Designing a nanobody against an HdeA/HdeB family protein

The target was an HdeA/HdeB family protein from Qipengyuania.

Target sequence: MNKSSFSVAALAIASIATSPLAAKESENEKSMRQIAECGYVIYQVEREGIALEYGAETWDSIVSQVSQGTGLEARPYLEMAQAKYKRMERKMGADYTFERLKKRALECNAQL

Starting nanobody, numbered sequentially along the chain: EVQLVESGGGLVQAGGSLRLSCVASGISVSTSLMAWYRQPPGNERDWVATILGGNTFYADSVKGRFTVSRDNAKNTLYLQMNSLEPEDTATYYCWDFRTNIWGQGTLVTVSS

Folding the sequences together gives this model.
């Protein structure tokens, strides 16, 4: 005579609380995206041998200071920048993309 | 000669507001990376906010309460400080990246 064990699996549907409105990007997040792109394009241009008034070391320092002060990790934003220019390269080719990287790098340095 | 001159500090009750000004000469605020720092009595200088091009960054302790801006016609950087708290008591400095010049500072005292 066996007693059957009965486990009641708790229904643990974690309601994925999808906000009905996407959270607005904070000012720090918006700004980090912009300066991380600058760090990315400056690095890409500099490693191709082009001398810039402010190079990757300067922009890495700026991104690092902002990351430290705001608590935002820089890596996701750098990855977003990389993805943007990889898509551009696939669509427009390497020469076009490099000219855009150079133009953006000069715009970034003009802000300093 | 580059100079940065802060003003607008003073005594204010908690919950109050002040606007600090940093008048620049010898540089253009519109094309500079500039920042506000503060030094509480007996403590080290802490980062408050940065402006770089159209991008602004804020320390977590002031985010939502402080706003950095500039008036290019007056060559002036501003720090609007709202909902002031006693821990905001400090000497506030503006700083320019390109020249590494600091202003002389303006004292803000927030009483409870």
């Amino acid at each position: 005579m066996n007693k059957s064990s009965f486990s009641v699996a708790a229904l643990a549907i974690a309601s994925i609380a999808t906000s009905p409105l996407a959270a607005k990007e904070s000012e720090n997040e918006k700004s980090m995206r912009q300066i991380a792109e600058c760090g990315y394009v400056i690095y890409q241009v500099e490693r191709e041998g082009i001398a810039l008034e402010y190079g990757a070391e300067t922009w890495d320092s700026i991104v690092s200071q902002v990351s430290q002060g705001t608590g935002l990790e820089a890596r996701p934003y750098l990855e977003m920048a990389q993805a943007k220019y990889k898509r551009m390269e696939r669509k427009m080719g390497a020469d076009y993309t490099f000219e855009r990287l150079k133009k953006r790098a000069l715009e970034c340095n003009a802000q300093l | 000669e580059v100079q940065l001159v802060e003003s607008g500090g003073g005594l204010v009750q908690a919950g109050g507001s002040l606007r600090l000004s940093c008048v620049a000469s010898g540089i253009s605020v519109s094309t500079s990376l500039m920042a506000w720092y503060r030094q509480p009595p007996g403590n080290e200088r802490d980062w408050v906010a940065t402006i770089l091009g159209g991008n602004t960054f804020y320390a977590d302790s002031v985010k939502g309460r402080f706003t950095v801006s500039r008036d290019n016609a007056k060559n002036t950087l501003y720090l609007q400080m709202n909902s002031l708290e006693p821990e905001d008591t400090a000497t506030y400095y503006c700083w320019d990246f390109r020249t590494n010049i600091w202003g002389q500072g303006t004292l803000v005292t927030v009483s409870s």

All structures and binding outcomes were predicted by computation rather than measured.

1. With T31R in CDR1 and L52V and G53N in CDR2, predicted binding was far weaker than for the starting design, which remained the running best. Binder Leu52 had rested against target Trp59, Gln111 and Leu112, while binder Thr31 and Gly53 made only glancing contact. The mutant could not be placed reliably on the target, and no single substitution could be blamed.

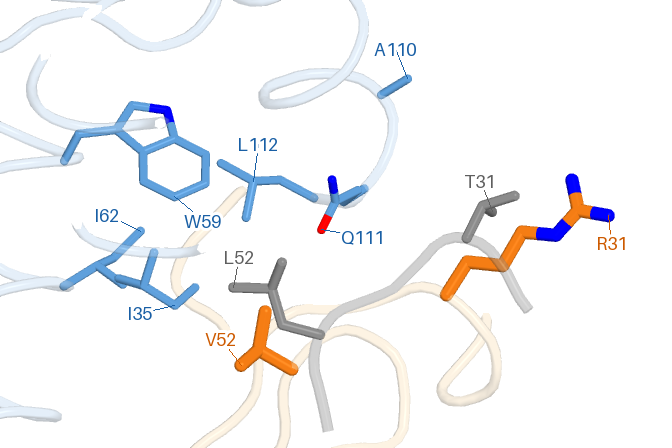
L52V and T31R near target Trp59, Gln111 and Leu112, with old side chains gray, new ones orange and target residues blue. Dashes in these pictures mark polar contacts in a single prediction; the discussion ignores those that don't recur across predictions.

2. F57L, in CDR2, seemed to enhance predicted affinity greatly, and this mutant became the running best. Phe57 had contacted target Ser31, Met32, Ile35, Val66 and Thr70, of which leucine kept Ser31, Val66 and Thr70. Binder Phe97 also lost its packing against target Tyr54 and Leu112. Lost contacts did not explain the gain, though a smaller hydrophobic side chain may have fitted these helices more comfortably.

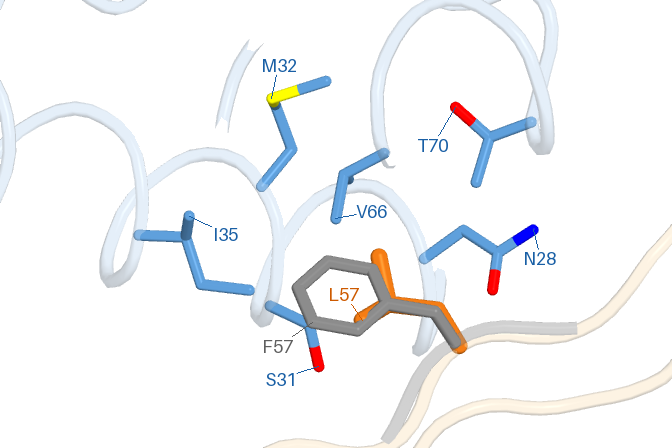
F57L beside target Ser31, Met32, Ile35, Val66 and Thr70.

3. Computed binding strength for the N55S mutant was lower than for the running best. In CDR2, Asn55 had lain against target Ser31 and Gln34. Serine kept the former contact and hydrogen-bonded to Gln34, while binder Phe97 regained target Tyr54 and Leu112. These additions apparently could not make up for the shorter side chain.

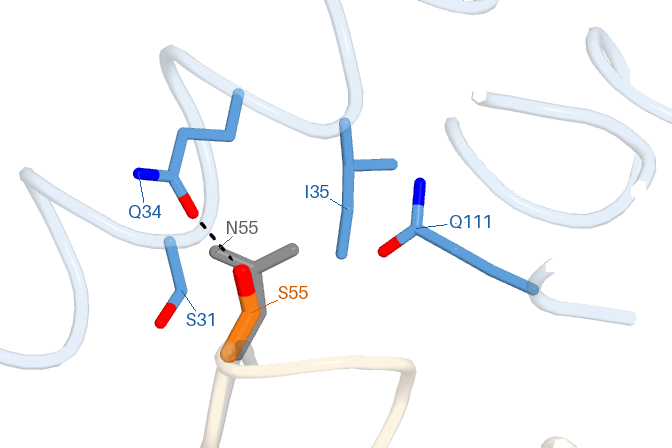
N55S beside target Ser31 and Gln34.

4. Our calculations indicated that L52S, N55Q and F97R together strongly disfavored complex formation. No dependable bound arrangement emerged. Binder Leu52 and CDR3 residue Phe97, which had leaned on target Thr58, both became polar, so lost hydrophobic packing was a plausible cause, although the effects were not separated.

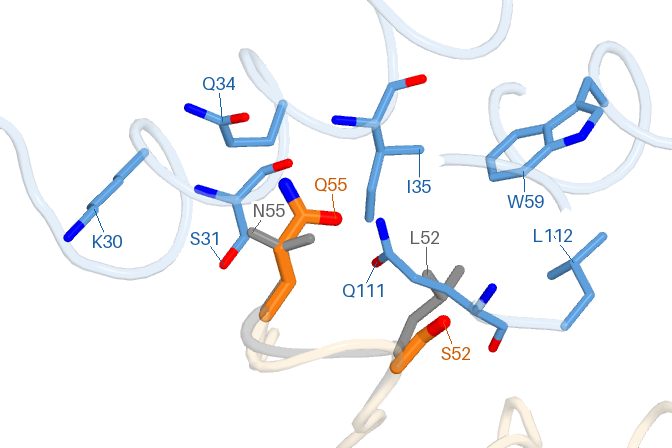
N55Q and L52S, overlaid on the earlier design's pose, near target Ser31, Gln34, Trp59 and Leu112.

5. With F97W in place, predicted binding was stronger than for the running best, and the substitution was carried forward. Where phenylalanine had packed against target Thr58, tryptophan also reached Tyr54 and Leu112. The broader ring probably covered this patch better, outweighing a lost hydrogen bond between binder Arg98 and target Tyr54.

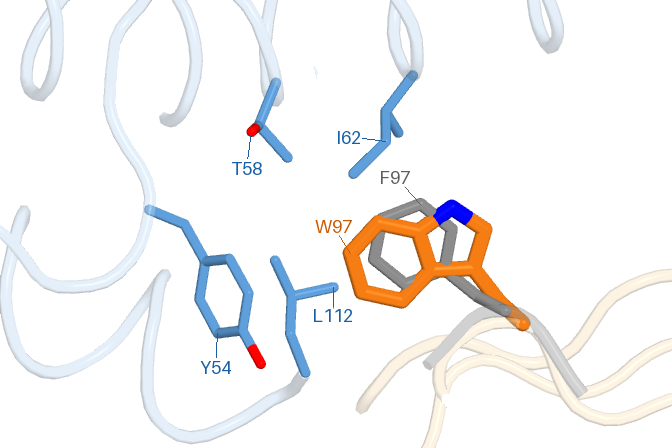
F97W beside target Tyr54, Thr58, Ile62 and Leu112.

6. R98K, in CDR3, seemed to leave predicted affinity intact, and the running best kept arginine. Both residues hydrogen-bonded to the backbone of Leu112, the target's last residue, suggesting that either long, positively charged donor could serve.

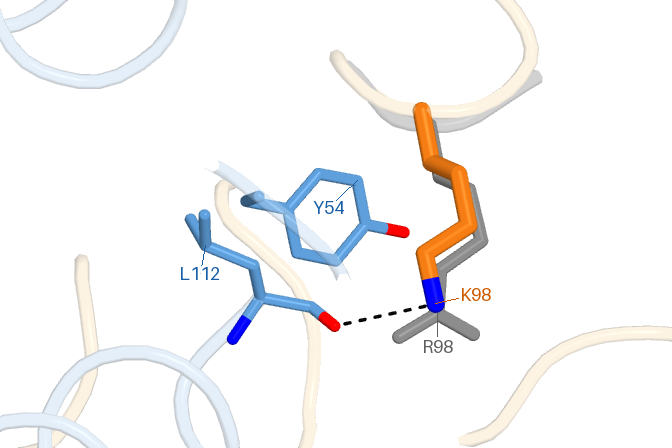
R98K beside target Tyr54 and Leu112.

7. Modelled binding strength for the Y58L mutant fell below that of the running best. This CDR2 position kept its backbone hydrogen bond to target Asn28 but no longer packed against Glu27, and binder Leu52 lost contact with target Leu112. The flat tyrosine ring likely offered a surface that leucine could not reproduce.

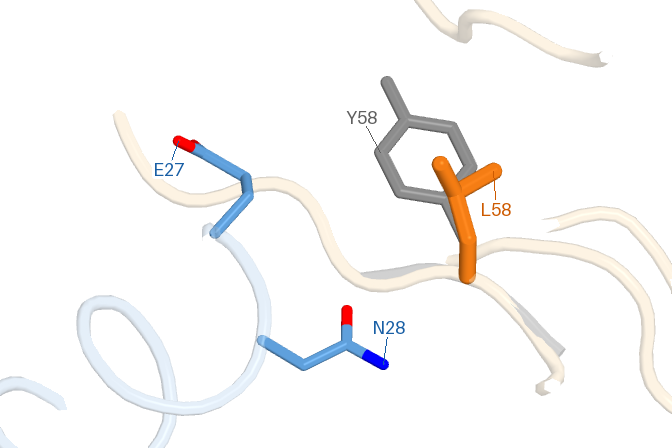
Y58L beside target Glu27 and Asn28.

8. Our calculations indicated that R98L strongly disfavored complex formation. Leucine, whose side chain cannot donate a hydrogen bond, lost the link to the target's Leu112 backbone and merely grazed Tyr54. Binder Leu52 also slipped off target Leu112. Alongside the tolerated lysine, this suggested that position 98 needed a positively charged donor.

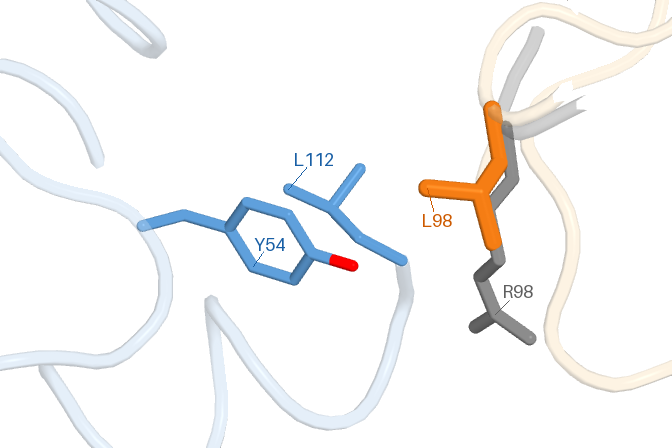
R98L beside target Tyr54 and Leu112.

9. With T31N, L33F and R98K in place, predicted binding was stronger, and all three entered the running best. In CDR1, Asn31 remained peripheral, and Phe33 lay against target Ile62 and Leu112 as leucine had. Binder Lys98 preserved the bond to the target backbone. Binder Trp97 gained target Ile62, while binder Asn55 traded packing against target Gln34 for a hydrogen bond to Gln111. The larger Phe33 may have tightened the fit, but its contribution was not isolated.

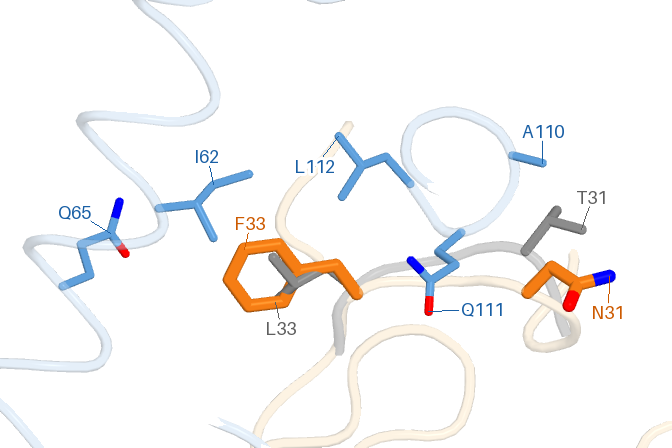
L33F and T31N near target Ile62, Gln111 and Leu112.

10. F33Y seemed to leave computed affinity about unchanged and was not retained. Tyrosine preserved the ring's contacts with target Ile62 and Leu112 and added a hydrogen bond to Gln65. That bond perhaps only repaid the cost of taking the hydroxyl out of water.

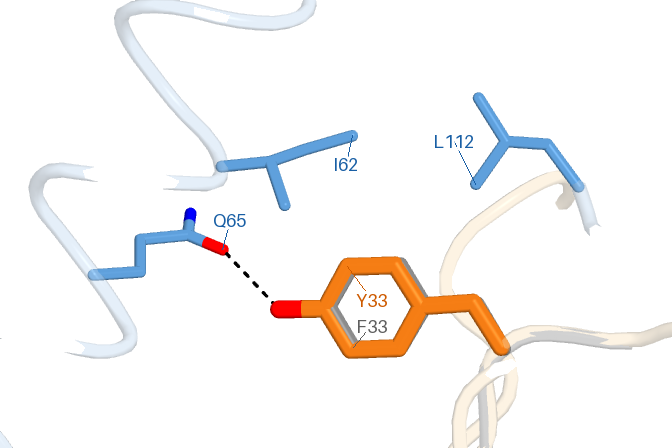
F33Y beside target Ile62, Gln65 and Leu112.

11. Predicted binding strength for the mutant combining N31S, N55I and K98R was far lower than for the running best. Binder Ser31 stayed marginal. Ile55 added packing against target Gln34 but lost the hydrogen bond to Gln111. Arg98 left the target's Leu112 backbone for a salt bridge with Glu53 and a hydrogen bond to Tyr54, and binder Trp97 lost target Ile62. Since arginine and lysine had earlier been interchangeable, N55I was the likeliest cause, though unproven.

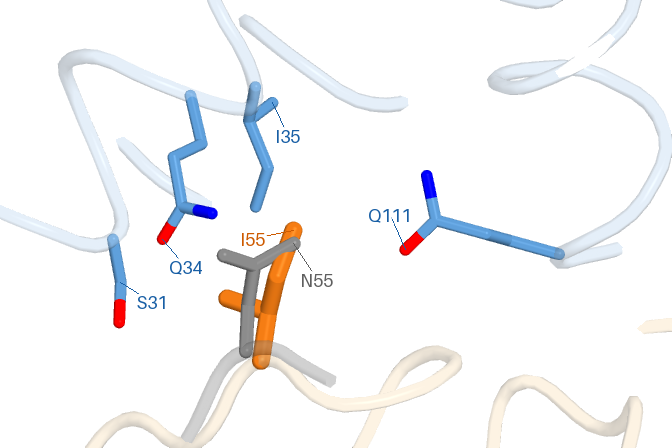
N55I beside target Ser31, Gln34, Ile35 and Gln111.

12. Our calculations indicated that L52P strongly disfavored complex formation. Leu52 had nestled against target Ile35, Gln111 and Leu112, whereas the mutant had no trustworthy placement. Proline probably removed that packing and may also have distorted the CDR2 backbone.

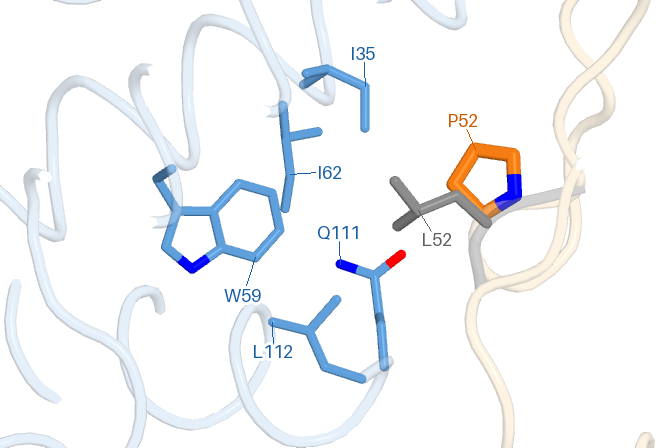
L52P near target Ile35, Gln111 and Leu112.

13. With N31L, S32Y and K98Y in place, modelled binding was far weaker than for the running best. In CDR1, Leu31 made no lasting contact, while Tyr32 settled against target Gln111, which serine had only brushed. Tyr98 lost the bond to target Leu112 and scarcely reached Tyr54. Binder Asn55 also lost its bond to target Gln111, and binder Trp97 its contact with target Ile62. The result echoed R98L, although any of the three substitutions could have contributed.

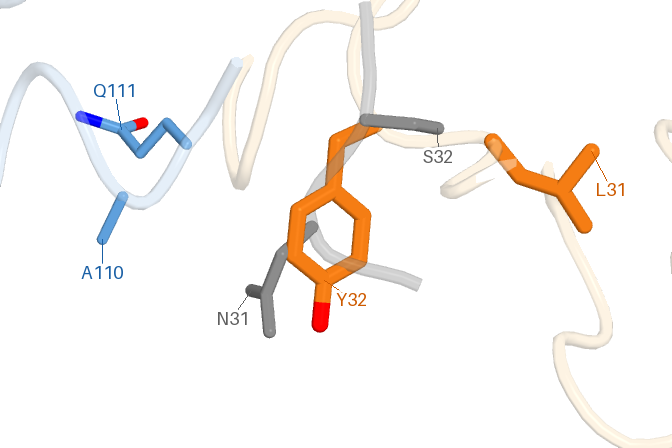
S32Y and N31L near target Ala110 and Gln111.

14. W97L seemed to diminish predicted affinity sharply. Tryptophan had spanned target Tyr54, Thr58, Ile62 and Leu112, but leucine reached only Ile62. Binder Leu52 exchanged target Leu112 for Trp59, and binder Asn55 lost its bond to target Gln111. Hydrophobicity alone appeared insufficient at position 97 without a broad ring.

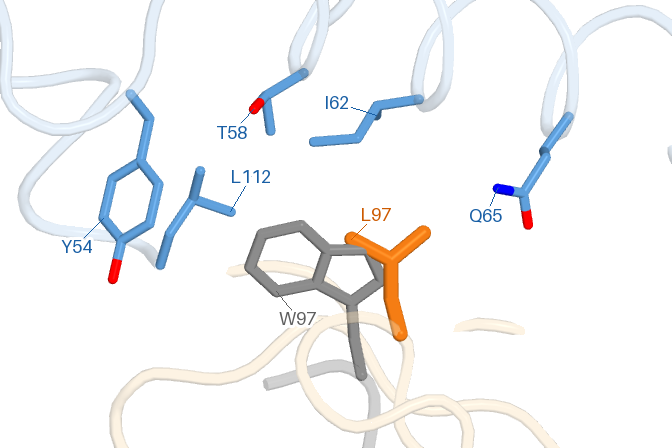
W97L beside target Tyr54, Thr58, Ile62 and Leu112.

15. Computed binding strength for the G53D mutant was lower than for the running best. Aspartate pressed against target Gln111, which glycine had hardly met, but binder Trp97 lost target Ile62. Adding a side chain here may have strained CDR2 or nudged the binder out of position.

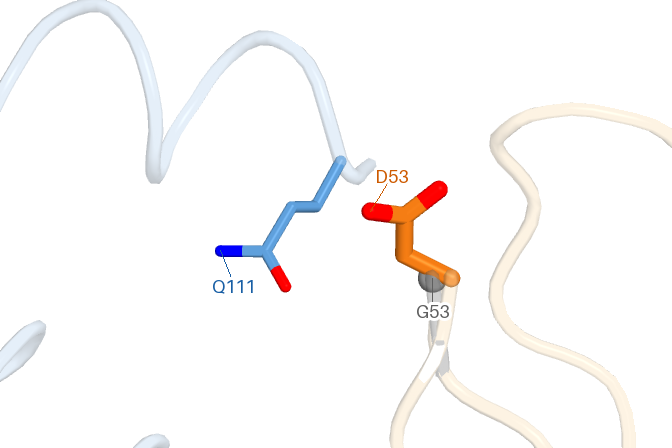
G53D beside target Gln111, with the old binder overlaid on the new pose.

16. Our calculations indicated that F33Y, G53L and N55A together disfavored complex formation. Tyr33 again hydrogen-bonded to target Gln65, and Leu53 reached target Gln34, Ile35, Cys38, Trp59, Cys108 and Gln111. Binder Asn31 gained packing and a hydrogen bond with target Gln111. However, Ala55 kept only target Ser31, losing Ile35 and the Gln111 bond, and binder Leu52 lost target Leu112. As F33Y alone had been neutral, the cost probably lay in one or both CDR2 substitutions.

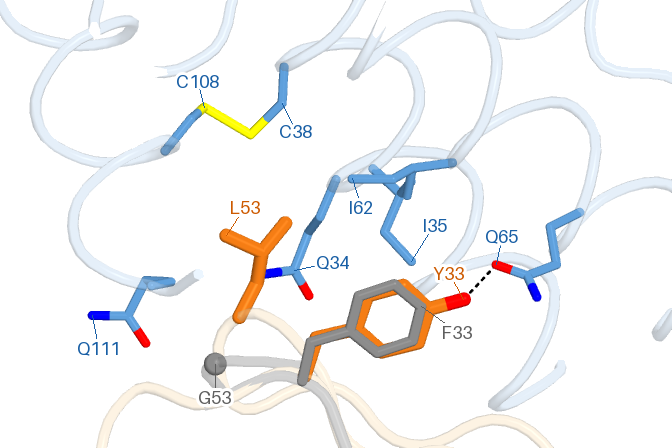
F33Y and G53L near target Gln34, Ile35, Ile62, Gln65 and Gln111.

The overall best was mutant 9, which carried T31N, L33F, F57L, F97W and R98K and was predicted to bind far more strongly than the starting design.

Final sequence: EVQLVESGGGLVQAGGSLRLSCVASGISVSNSFMAWYRQPPGNERDWVATILGGNTLYADSVKGRFTVSRDNAKNTLYLQMNSLEPEDTATYYCWDWKTNIWGQGTLVTVSS

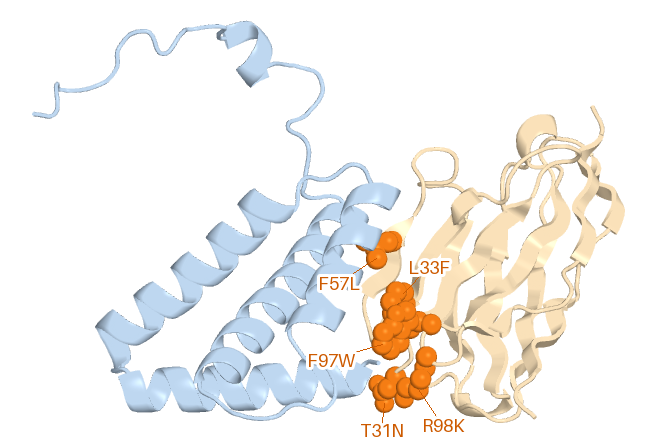
The final complex, with the target pale blue, the binder pale orange and side chains differing from the start as orange spheres.

For this target, the predictions favored hydrophobic side chains gathered around its terminal Leu112: leucine at binder position 52, phenylalanine or tyrosine at 33 and tryptophan at 97, the last two positions also covering target Ile62. Lysine or arginine at 98 supplied a hydrogen bond to the target's Leu112 backbone. Elsewhere in CDR2, they favored glycine at 53, asparagine at 55 bonding to target Gln111, leucine over phenylalanine at 57, and tyrosine at 58 against target Glu27. Binder Trp47, against target Gly69 and Thr70, and binder Thr56, bonded to target Glu27 and Ser31, also formed part of the interface but were never varied.

The predictions argued against proline at 52, leucine at 58, 97 or 98, and the tested replacements for Gly53 and Asn55. Extra contacts alone were no guarantee of improvement, especially when existing ones with target Ile62, Gln111 or Leu112 were given up.